Q: The target is a DUF952 domain-containing protein from a Caldilineaceae bacterium.

Target sequence: MSSQPTNHAPASVHIFHMLPQQEWDARSDAAIYAPTSLAAEGFIHCTGDTTRLIWVANHFYRQAVGDFVILTIDSTRLQASLQWDEADGFLFPHIYGPLNLDAVTDVQPFPRTDDGQFLPLARDIAQTDT

Starting binder: MPRTFANEEEYLRDRLQRYQELLEEAQEELERRGGDDAVIADEIFRAEYFLWFLASLLRRARQ

This is the structural model for those sequences.
């Protein structure tokens, strides 16, 4: 059986979140992830695909020092509410609450150049500078 | 709970201003520490992303 995509949200079951490697490694709770700065904002920022994630990384985090990781999240396993909020003509999935870590299906390094450019993945040949 | 606002634009302007103030406070604290605090630096980058998001919503509300 397959699900049908809808016009109100992208078809993607998986959503993506980036965070510093150091923060991921230092997490004290094995069951949930709740960043302090993002908790004050009311949601965890995610993207619906890796092309948009790379755009976010290069637009906002290019000057950030250190390594980052990408969490691949199965949105159907989330305990907190998920909303697809429109910004600048694109839909961004936002998790309104702590992320239950059993929804995370993969954790991978976010490749960067020495000058901080976040690199596109081989399978994501779509636009990277928006 | 959030304060009562007359409309979405007024609400978004208030949130934008509050987060701009947060960003300024974080930048000032990082400068006081000589730029040597990875936690505060990360908060600055996250706040800039959130400010972009709020500004995008405000632009849409003005249409």
């Amino acid at each position: 059986m397959s699900s049908q995509p809808t016009n109100h949200a992208p078809a993607s079951v998986h959503i993506f979140h980036m965070l510093p490697q150091q923060e991921w490694d230092a997490r004290s709770d094995a069951a949930i992830y709740a960043p302090t700065s993002l908790a004050a904002e009311g949601f965890i920022h995610c993207t619906g695909d890796t092309t948009r994630l790379i755009w976010v990384a290069n637009h906002f985090y290019r000057q950030a020092v250190g390594d980052f990781v990408i969490l691949t999240i199965d949105s159907t396993r989330l305990q907190a509410s998920l909303q697809w909020d429109e910004a600048d003509g694109f839909l961004f999935p936002h998790i309104y609450g702590p992320l239950n870590l059993d929804a995370v299906t993969d954790v991978q390094p976010f490749p960067r150049t020495d000058d901080g450019q976040f690199l596109p993945l081989a399978r994501d040949i779509a636009q990277t500078d928006t | 709970m959030p304060r009562t606002f007359a409309n979405e634009e007024e609400y978004l302007r208030d949130r934008l201003q509050r987060y701009q103030e947060l960003l300024e406070e974080a930048q000032e604290e990082l400068e006081r520490r000589g730029g040597d605090d990875a936690v505060i630096a990360d908060e600055i980058f996250r706040a800039e992303y959130f400010l972009w998001f709020l500004a995008s919503l405000l632009r849409r509300a003005r249409q």

All structures and binding effects here are computational predictions, not laboratory measurements.

What does Arg15Trp + Phe53Met do to the binder in round 1?

A: Arg15 lies in helix 1 and Phe53 in helix 2, with no assignable contacts because the starting binder cannot be placed reliably on the target. The pair ranks lower and is dropped. Its placement is also uncertain, so contacts offer no explanation.

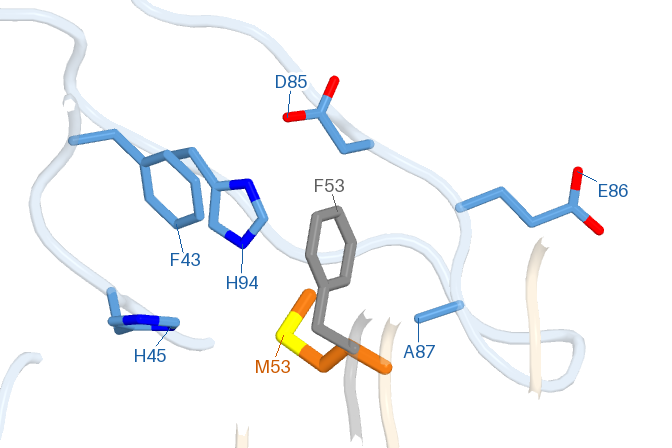
Phe53Met, with the old side chain gray, the new one orange and target residues, including Phe43, Asp85 and His94, blue. Only one of the repeated predictions is pictured each time, with dashes for its possible hydrogen bonds; the text counts only contacts that most of the models share.

Q: Round 2 brings Trp52Leu + Leu57His. What happens?

A: Both sit in helix 2, without known partners. Predicted affinity decreases. No dependable binding mode emerges, and neither mutation can be blamed individually.

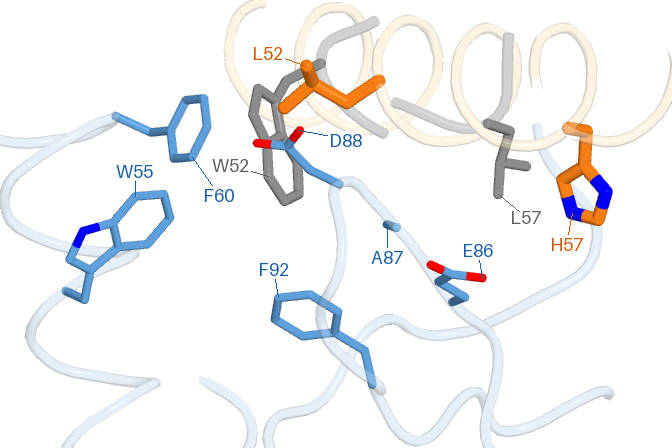
Trp52Leu + Leu57His, with target residues including Trp55, Phe60 and Phe92.

Q: And Phe50Ser in round 3?

A: This swaps a helix 2 aromatic ring, its contacts undefined, for a small polar group. It is expected to hurt. The binder's position stays unresolved, so lost hydrophobic surface is only a possible reason.

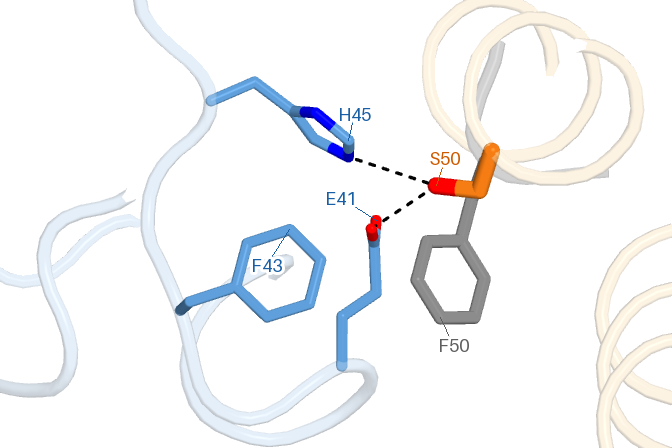
Phe50Ser beside target Glu41, Phe43 and His45.

Q: How does Arg59Pro fare in round 4?

A: Arg59 is near the end of helix 2, with no established partner. The variant ranks lower, again without a trustworthy placement. Proline lacks a backbone amide hydrogen and may fray the helix.

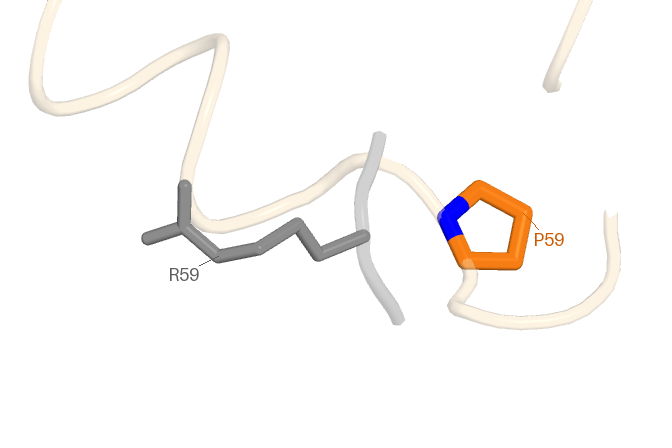
Arg59Pro, with the old binder laid onto the new pose and no target residue close enough to draw.

Q: What about Arg46Glu + Ser56Pro in round 5?

A: Neither helix 2 residue has defined contacts. The combination is predicted to be damaging, so the starting sequence remains the baseline. With docking still uncertain, the charge reversal, the proline or both could be responsible.

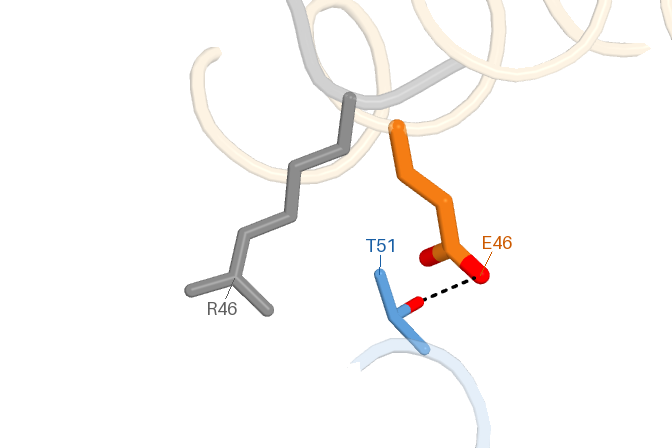
Arg46Glu near target Thr51, with the old binder laid onto the new pose.

Q: What does Tyr49His do in round 6?

A: Tyr49, midway along helix 2, likewise has no assignable partners. Predicted affinity increases, and this becomes the baseline. The binder now adopts a well-defined pose, with His49 resting against target His45, Phe60 and Tyr61 and hydrogen bonding to that tyrosine. The smaller ring probably fits this aromatic cluster while positioning a nitrogen for the bond.

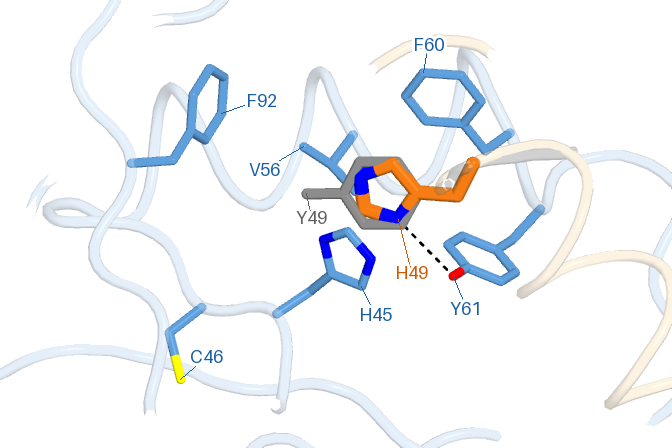
Tyr49His among target residues including His45, Phe60 and Tyr61.

Q: Round 7 is Arg15Glu + Arg46Phe. How does it compare?

A: In the baseline, binder Arg15 hydrogen bonds to the backbone of target Glu41. Binder Arg46 forms a salt bridge with target Glu23, hydrogen bonds to Tyr33 and leans on Tyr61. Predicted affinity is far lower, and the defined pose disappears. Removing both positive charges probably suits this acidic surface poorly, though their effects cannot be separated.

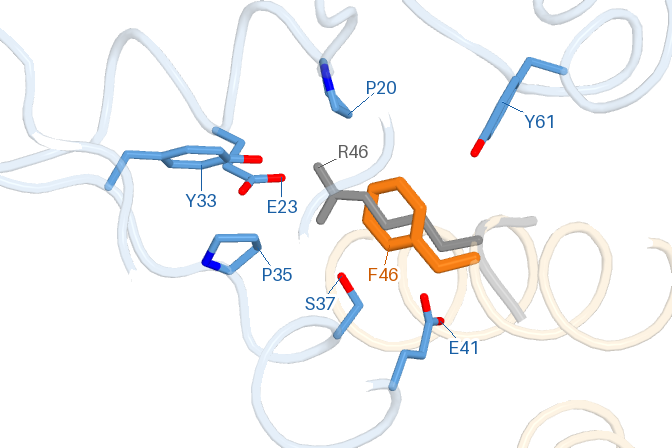
Arg46Phe laid onto the earlier design's pose, near target residues including Glu23, Tyr33 and Tyr61.

Q: And His49Trp + Phe50Ala in round 8?

A: Binder His49 occupies the aromatic cluster, while its neighbor Phe50 lies against target Glu41 and Phe43. This variant ranks much lower and has no reliable placement. Tryptophan may crowd the cluster, alanine may leave a gap, or both.

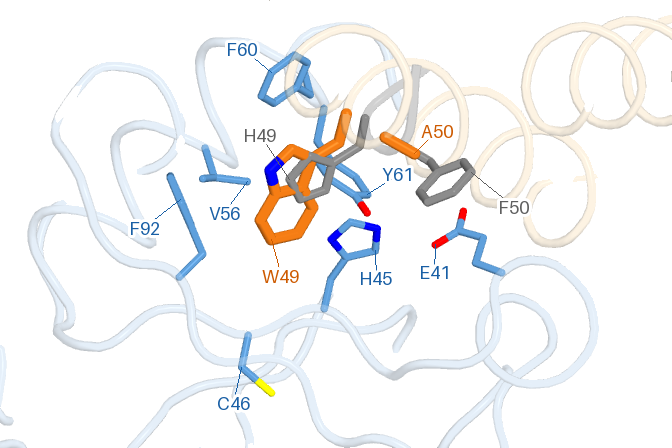
His49Trp + Phe50Ala, with target residues including Glu41, His45, Phe60 and Tyr61.

Q: What comes of His49Ser in round 9?

A: Serine replaces the ring that touches target His45, Phe60 and Tyr61. Predicted affinity decreases sharply, and the binder no longer settles into a clear position. Serine can hydrogen bond but is probably too short to fill the site.

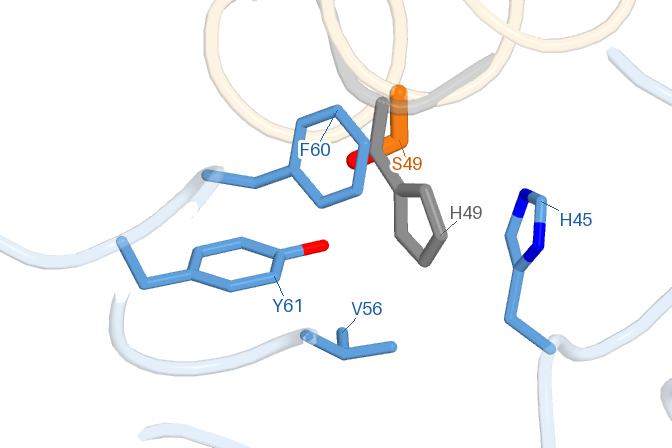
His49Ser laid onto the earlier design's pose, beside target His45, Val56, Phe60 and Tyr61.

Q: And His49Asp in round 10?

A: The same ring, with its bond to target Tyr61, gives way to a carboxylate. This is predicted to be severely damaging, and the pose is again lost. Burying a charge among aromatics is probably costly. Together, the variants suggest that this site favors a compact polar ring.

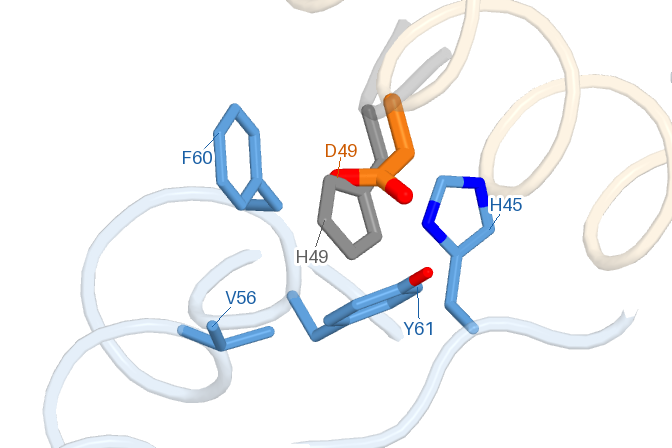
His49Asp laid onto the earlier design's pose, beside target His45, Val56, Phe60 and Tyr61.

Q: Round 11 tests Arg46Ser. What is the result?

A: The arginine reaches target Glu23, Tyr33 and Tyr61. Replacing it is expected to hurt. Ser46 hydrogen bonds to target Glu41 instead, and binder His49 loses its bond to target Tyr61. New packing, of binder Glu43 against target Thr36 and binder His49 against target Val56, apparently cannot make up for the lost salt bridge and hydrogen bonds.

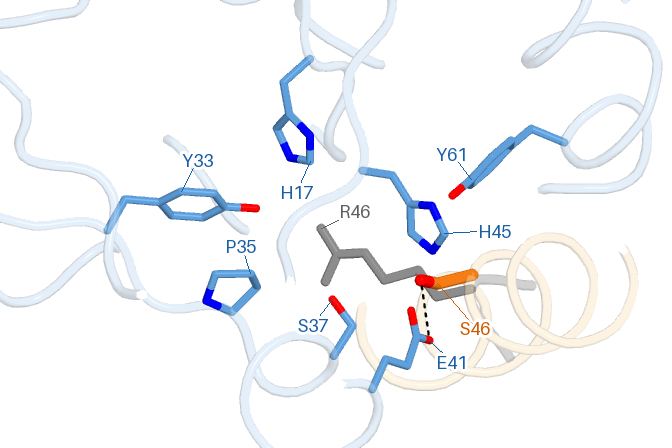
Arg46Ser, with target residues including Tyr33, Glu41 and Tyr61.

Q: What about Tyr19Phe + Ser56Ala in round 12?

A: Tyr19, in helix 1, lies against target Ala40 and Glu41, hydrogen bonding to the latter. Binder Ser56 touches target Ala87. The pair is predicted to be advantageous and joins the baseline. Both new residues keep the packing, although the hydrogen bond goes. Shedding hydroxyls may make burial easier, and alanine favors helices, but neither mutation earns the credit alone.

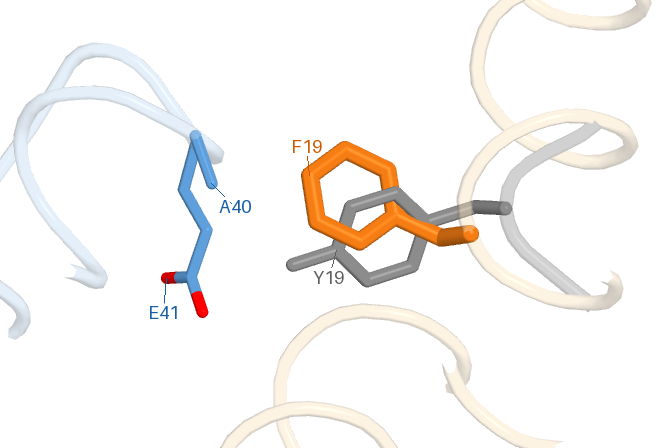
Tyr19Phe beside target Ala40 and Glu41.

Q: How does Ala26Leu + Phe45Ala do in round 13?

A: Ala26, in helix 1, has no lasting target contact, whereas Phe45, in helix 2, covers target Tyr61, Gln63 and Ala64. Predicted affinity is lower. Leu26 finds no steady partner, and Ala45 keeps only target Tyr61. Binder Arg15 gains a bond to the backbone of target Ala40, and binder Ala38 meets target Val65. However, binder Arg46 loses its bond to target Tyr33, and binder Asp42 approaches the similarly negative target Glu23. That repulsion, reduced packing or the bulkier leucine could contribute.

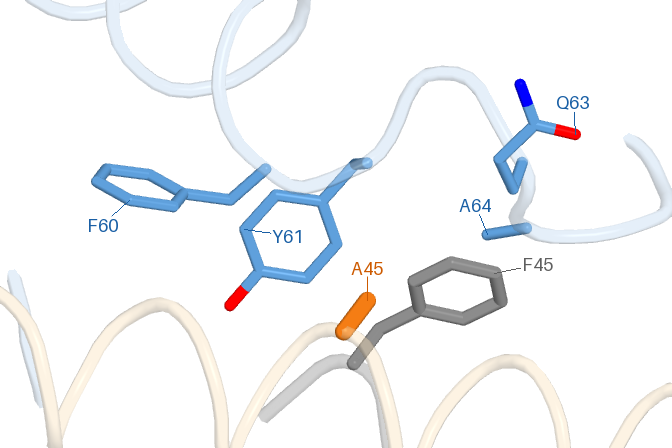
Phe45Ala beside target Phe60, Tyr61, Gln63 and Ala64.

Q: And Leu22Lys + Glu24Ala in round 14?

A: Neither helix 1 residue consistently touches the target. The pair is predicted to be tolerated, ranking about the same, and is not kept. Lys22 only grazes target Ala40 and Ala24 has no steady partner, which fits a peripheral role.

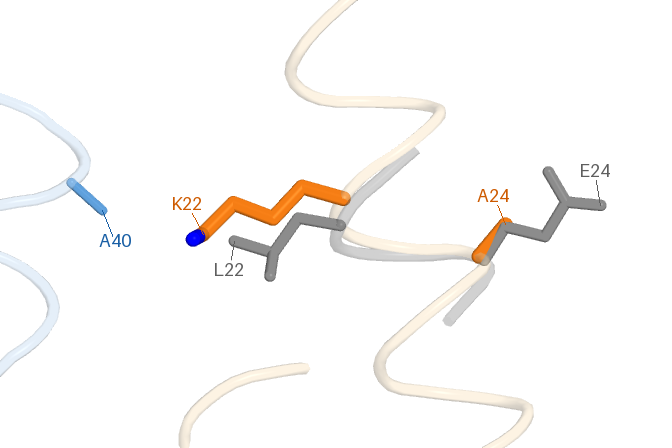
Leu22Lys + Glu24Ala, with target Ala40.

Q: What does Asp42Leu do in round 15?

A: Asp42, in helix 2, sits against target Pro20. Predicted affinity increases, and leucine enters the baseline. It contacts both Pro20 and Tyr61 on the target, although binder Arg46 loses its bond to target Tyr33. A nonpolar side chain probably suits these rings better, and it removes a negative charge near target Glu23.

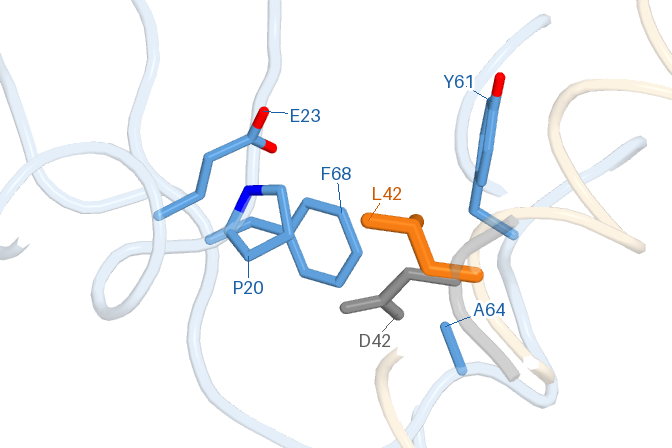
Asp42Leu, with target residues including Pro20, Glu23 and Tyr61.

Q: Round 16 combines Ala41Arg + Phe45Ala. What follows?

A: Ala41, in helix 2, has no stable target contact, and Phe45 lies across target Tyr61, Gln63 and Ala64. The variant ranks higher, so both mutations carry forward. Arg41 just brushes target Gln63, Ala64 and Val65, while Ala45 retains target Tyr61. Binder Ala38 now meets target Val65, and binder Trp52 hydrogen bonds to target Asp88. The helix may seat itself better, but Phe45Ala also appears in the lower-ranked pair of round 13, so it cannot be called favorable by itself.

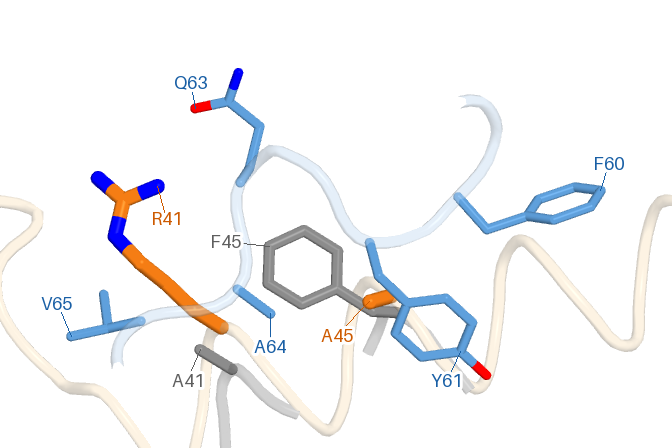
Ala41Arg + Phe45Ala, with target residues including Tyr61, Gln63, Ala64 and Val65.

Q: What about Ala38Val + Arg60Glu in round 17?

A: These lie toward opposite ends of helix 2. Ala38 touches target Val65, and Arg60 holds target Glu86 through a salt bridge and a hydrogen bond to its backbone. The pair is expected to hurt. Val38 keeps its contact, but Glu60 puts a negative charge beside target Glu86, and binder Leu42 loses touch with target Tyr61. Repulsion is a plausible cause, though valine's bulk may contribute.

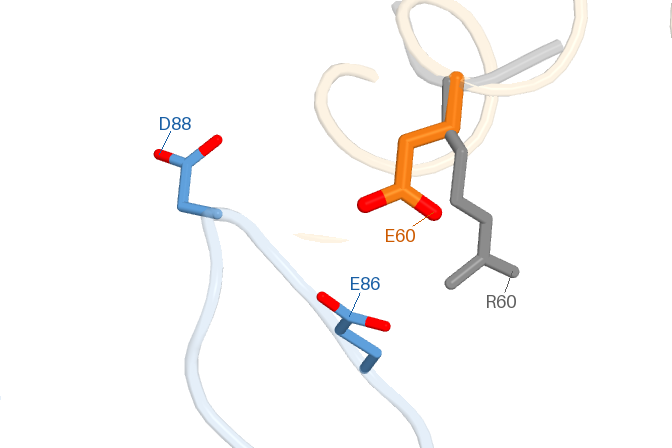
Arg60Glu beside target Glu86 and Asp88.

Q: How does Leu42Ala fare in round 18?

A: In the current baseline, Leu42 nestles against target Pro20, Tyr61 and Phe68. Predicted affinity decreases. Alanine only skims target Pro20 and Ala64, and binder Trp52 loses its bond to target Asp88, although binder Arg41 gains packing with target Val65. Leucine's nonpolar bulk therefore seems to matter, beyond its lack of charge.

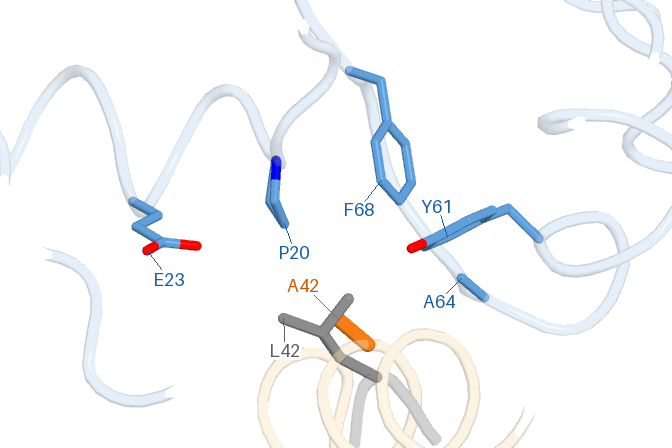
Leu42Ala, with target residues including Pro20, Tyr61 and Phe68.

Q: And Thr4Asp + Tyr11Trp in round 19?

A: Thr4, in a loop, and Tyr11, in helix 1, make no persistent target contacts. Predicted affinity is essentially unchanged, and the baseline stays. Neither replacement engages the target. The hydrogen bonds from binder Arg15 to the target's Ala40 backbone and from binder Trp52 to target Asp88 disappear, suggesting that they contribute little.

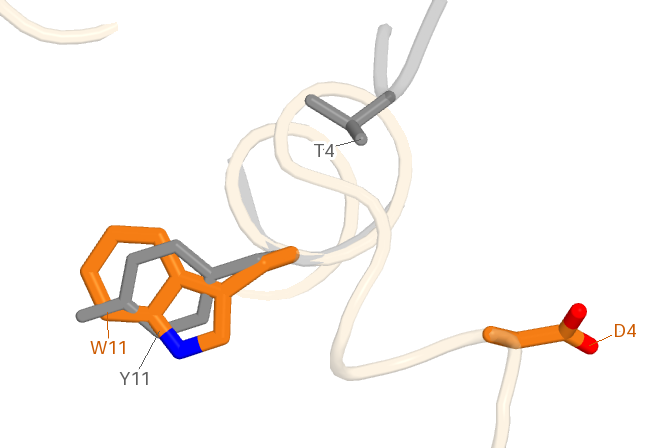
Thr4Asp + Tyr11Trp, with the old binder laid onto the new pose and no target residue close enough to draw.

Q: Which design ranks highest overall?

A: The round 16 design, carrying Tyr19Phe + Ala41Arg + Asp42Leu + Phe45Ala + Tyr49His + Ser56Ala, ranks far higher than the start and has a confidently predicted interface.

Its sequence: MPRTFANEEEYLRDRLQRFQELLEEAQEELERRGGDDAVIRLEIARAEHFLWFLAALLRRARQ

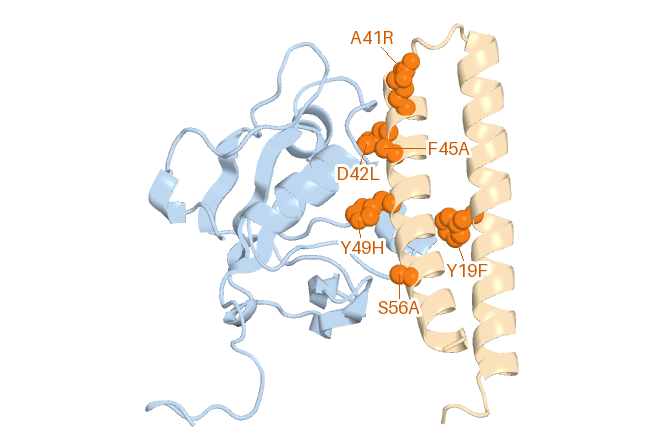
The whole final complex, with the target pale blue, the binder pale orange and side chains that differ from the start as orange spheres.

Q: What does this target want from a binder?

A: The predictions favor an interface carried mainly by helix 2, with histidine at binder position 49 against target His45, Phe60 and Tyr61. They also favor a sizable nonpolar residue at 42, against target Pro20, Tyr61 and Phe68, and arginine at 46, paired with target Glu23.

Other positions have less direct support. Binder Phe50 and Phe53 both meet target Phe43, and binder Trp52 joins target Trp55, Phe60 and Phe92. Binder Arg59 and Arg60 pair with target Asp88 and Glu86, respectively. Alanines at binder positions 38, 45 and 56 allow close packing, while Arg15 and Phe19 in helix 1 engage the target around Ala40.

The predictions argue against tyrosine, serine or aspartate at 49, aspartate or alanine at 42, and serine at 46. More tentatively, they disfavor shrinking the aromatics at 50, 52 and 53, putting proline in helix 2, or placing acidic side chains opposite the target's glutamates.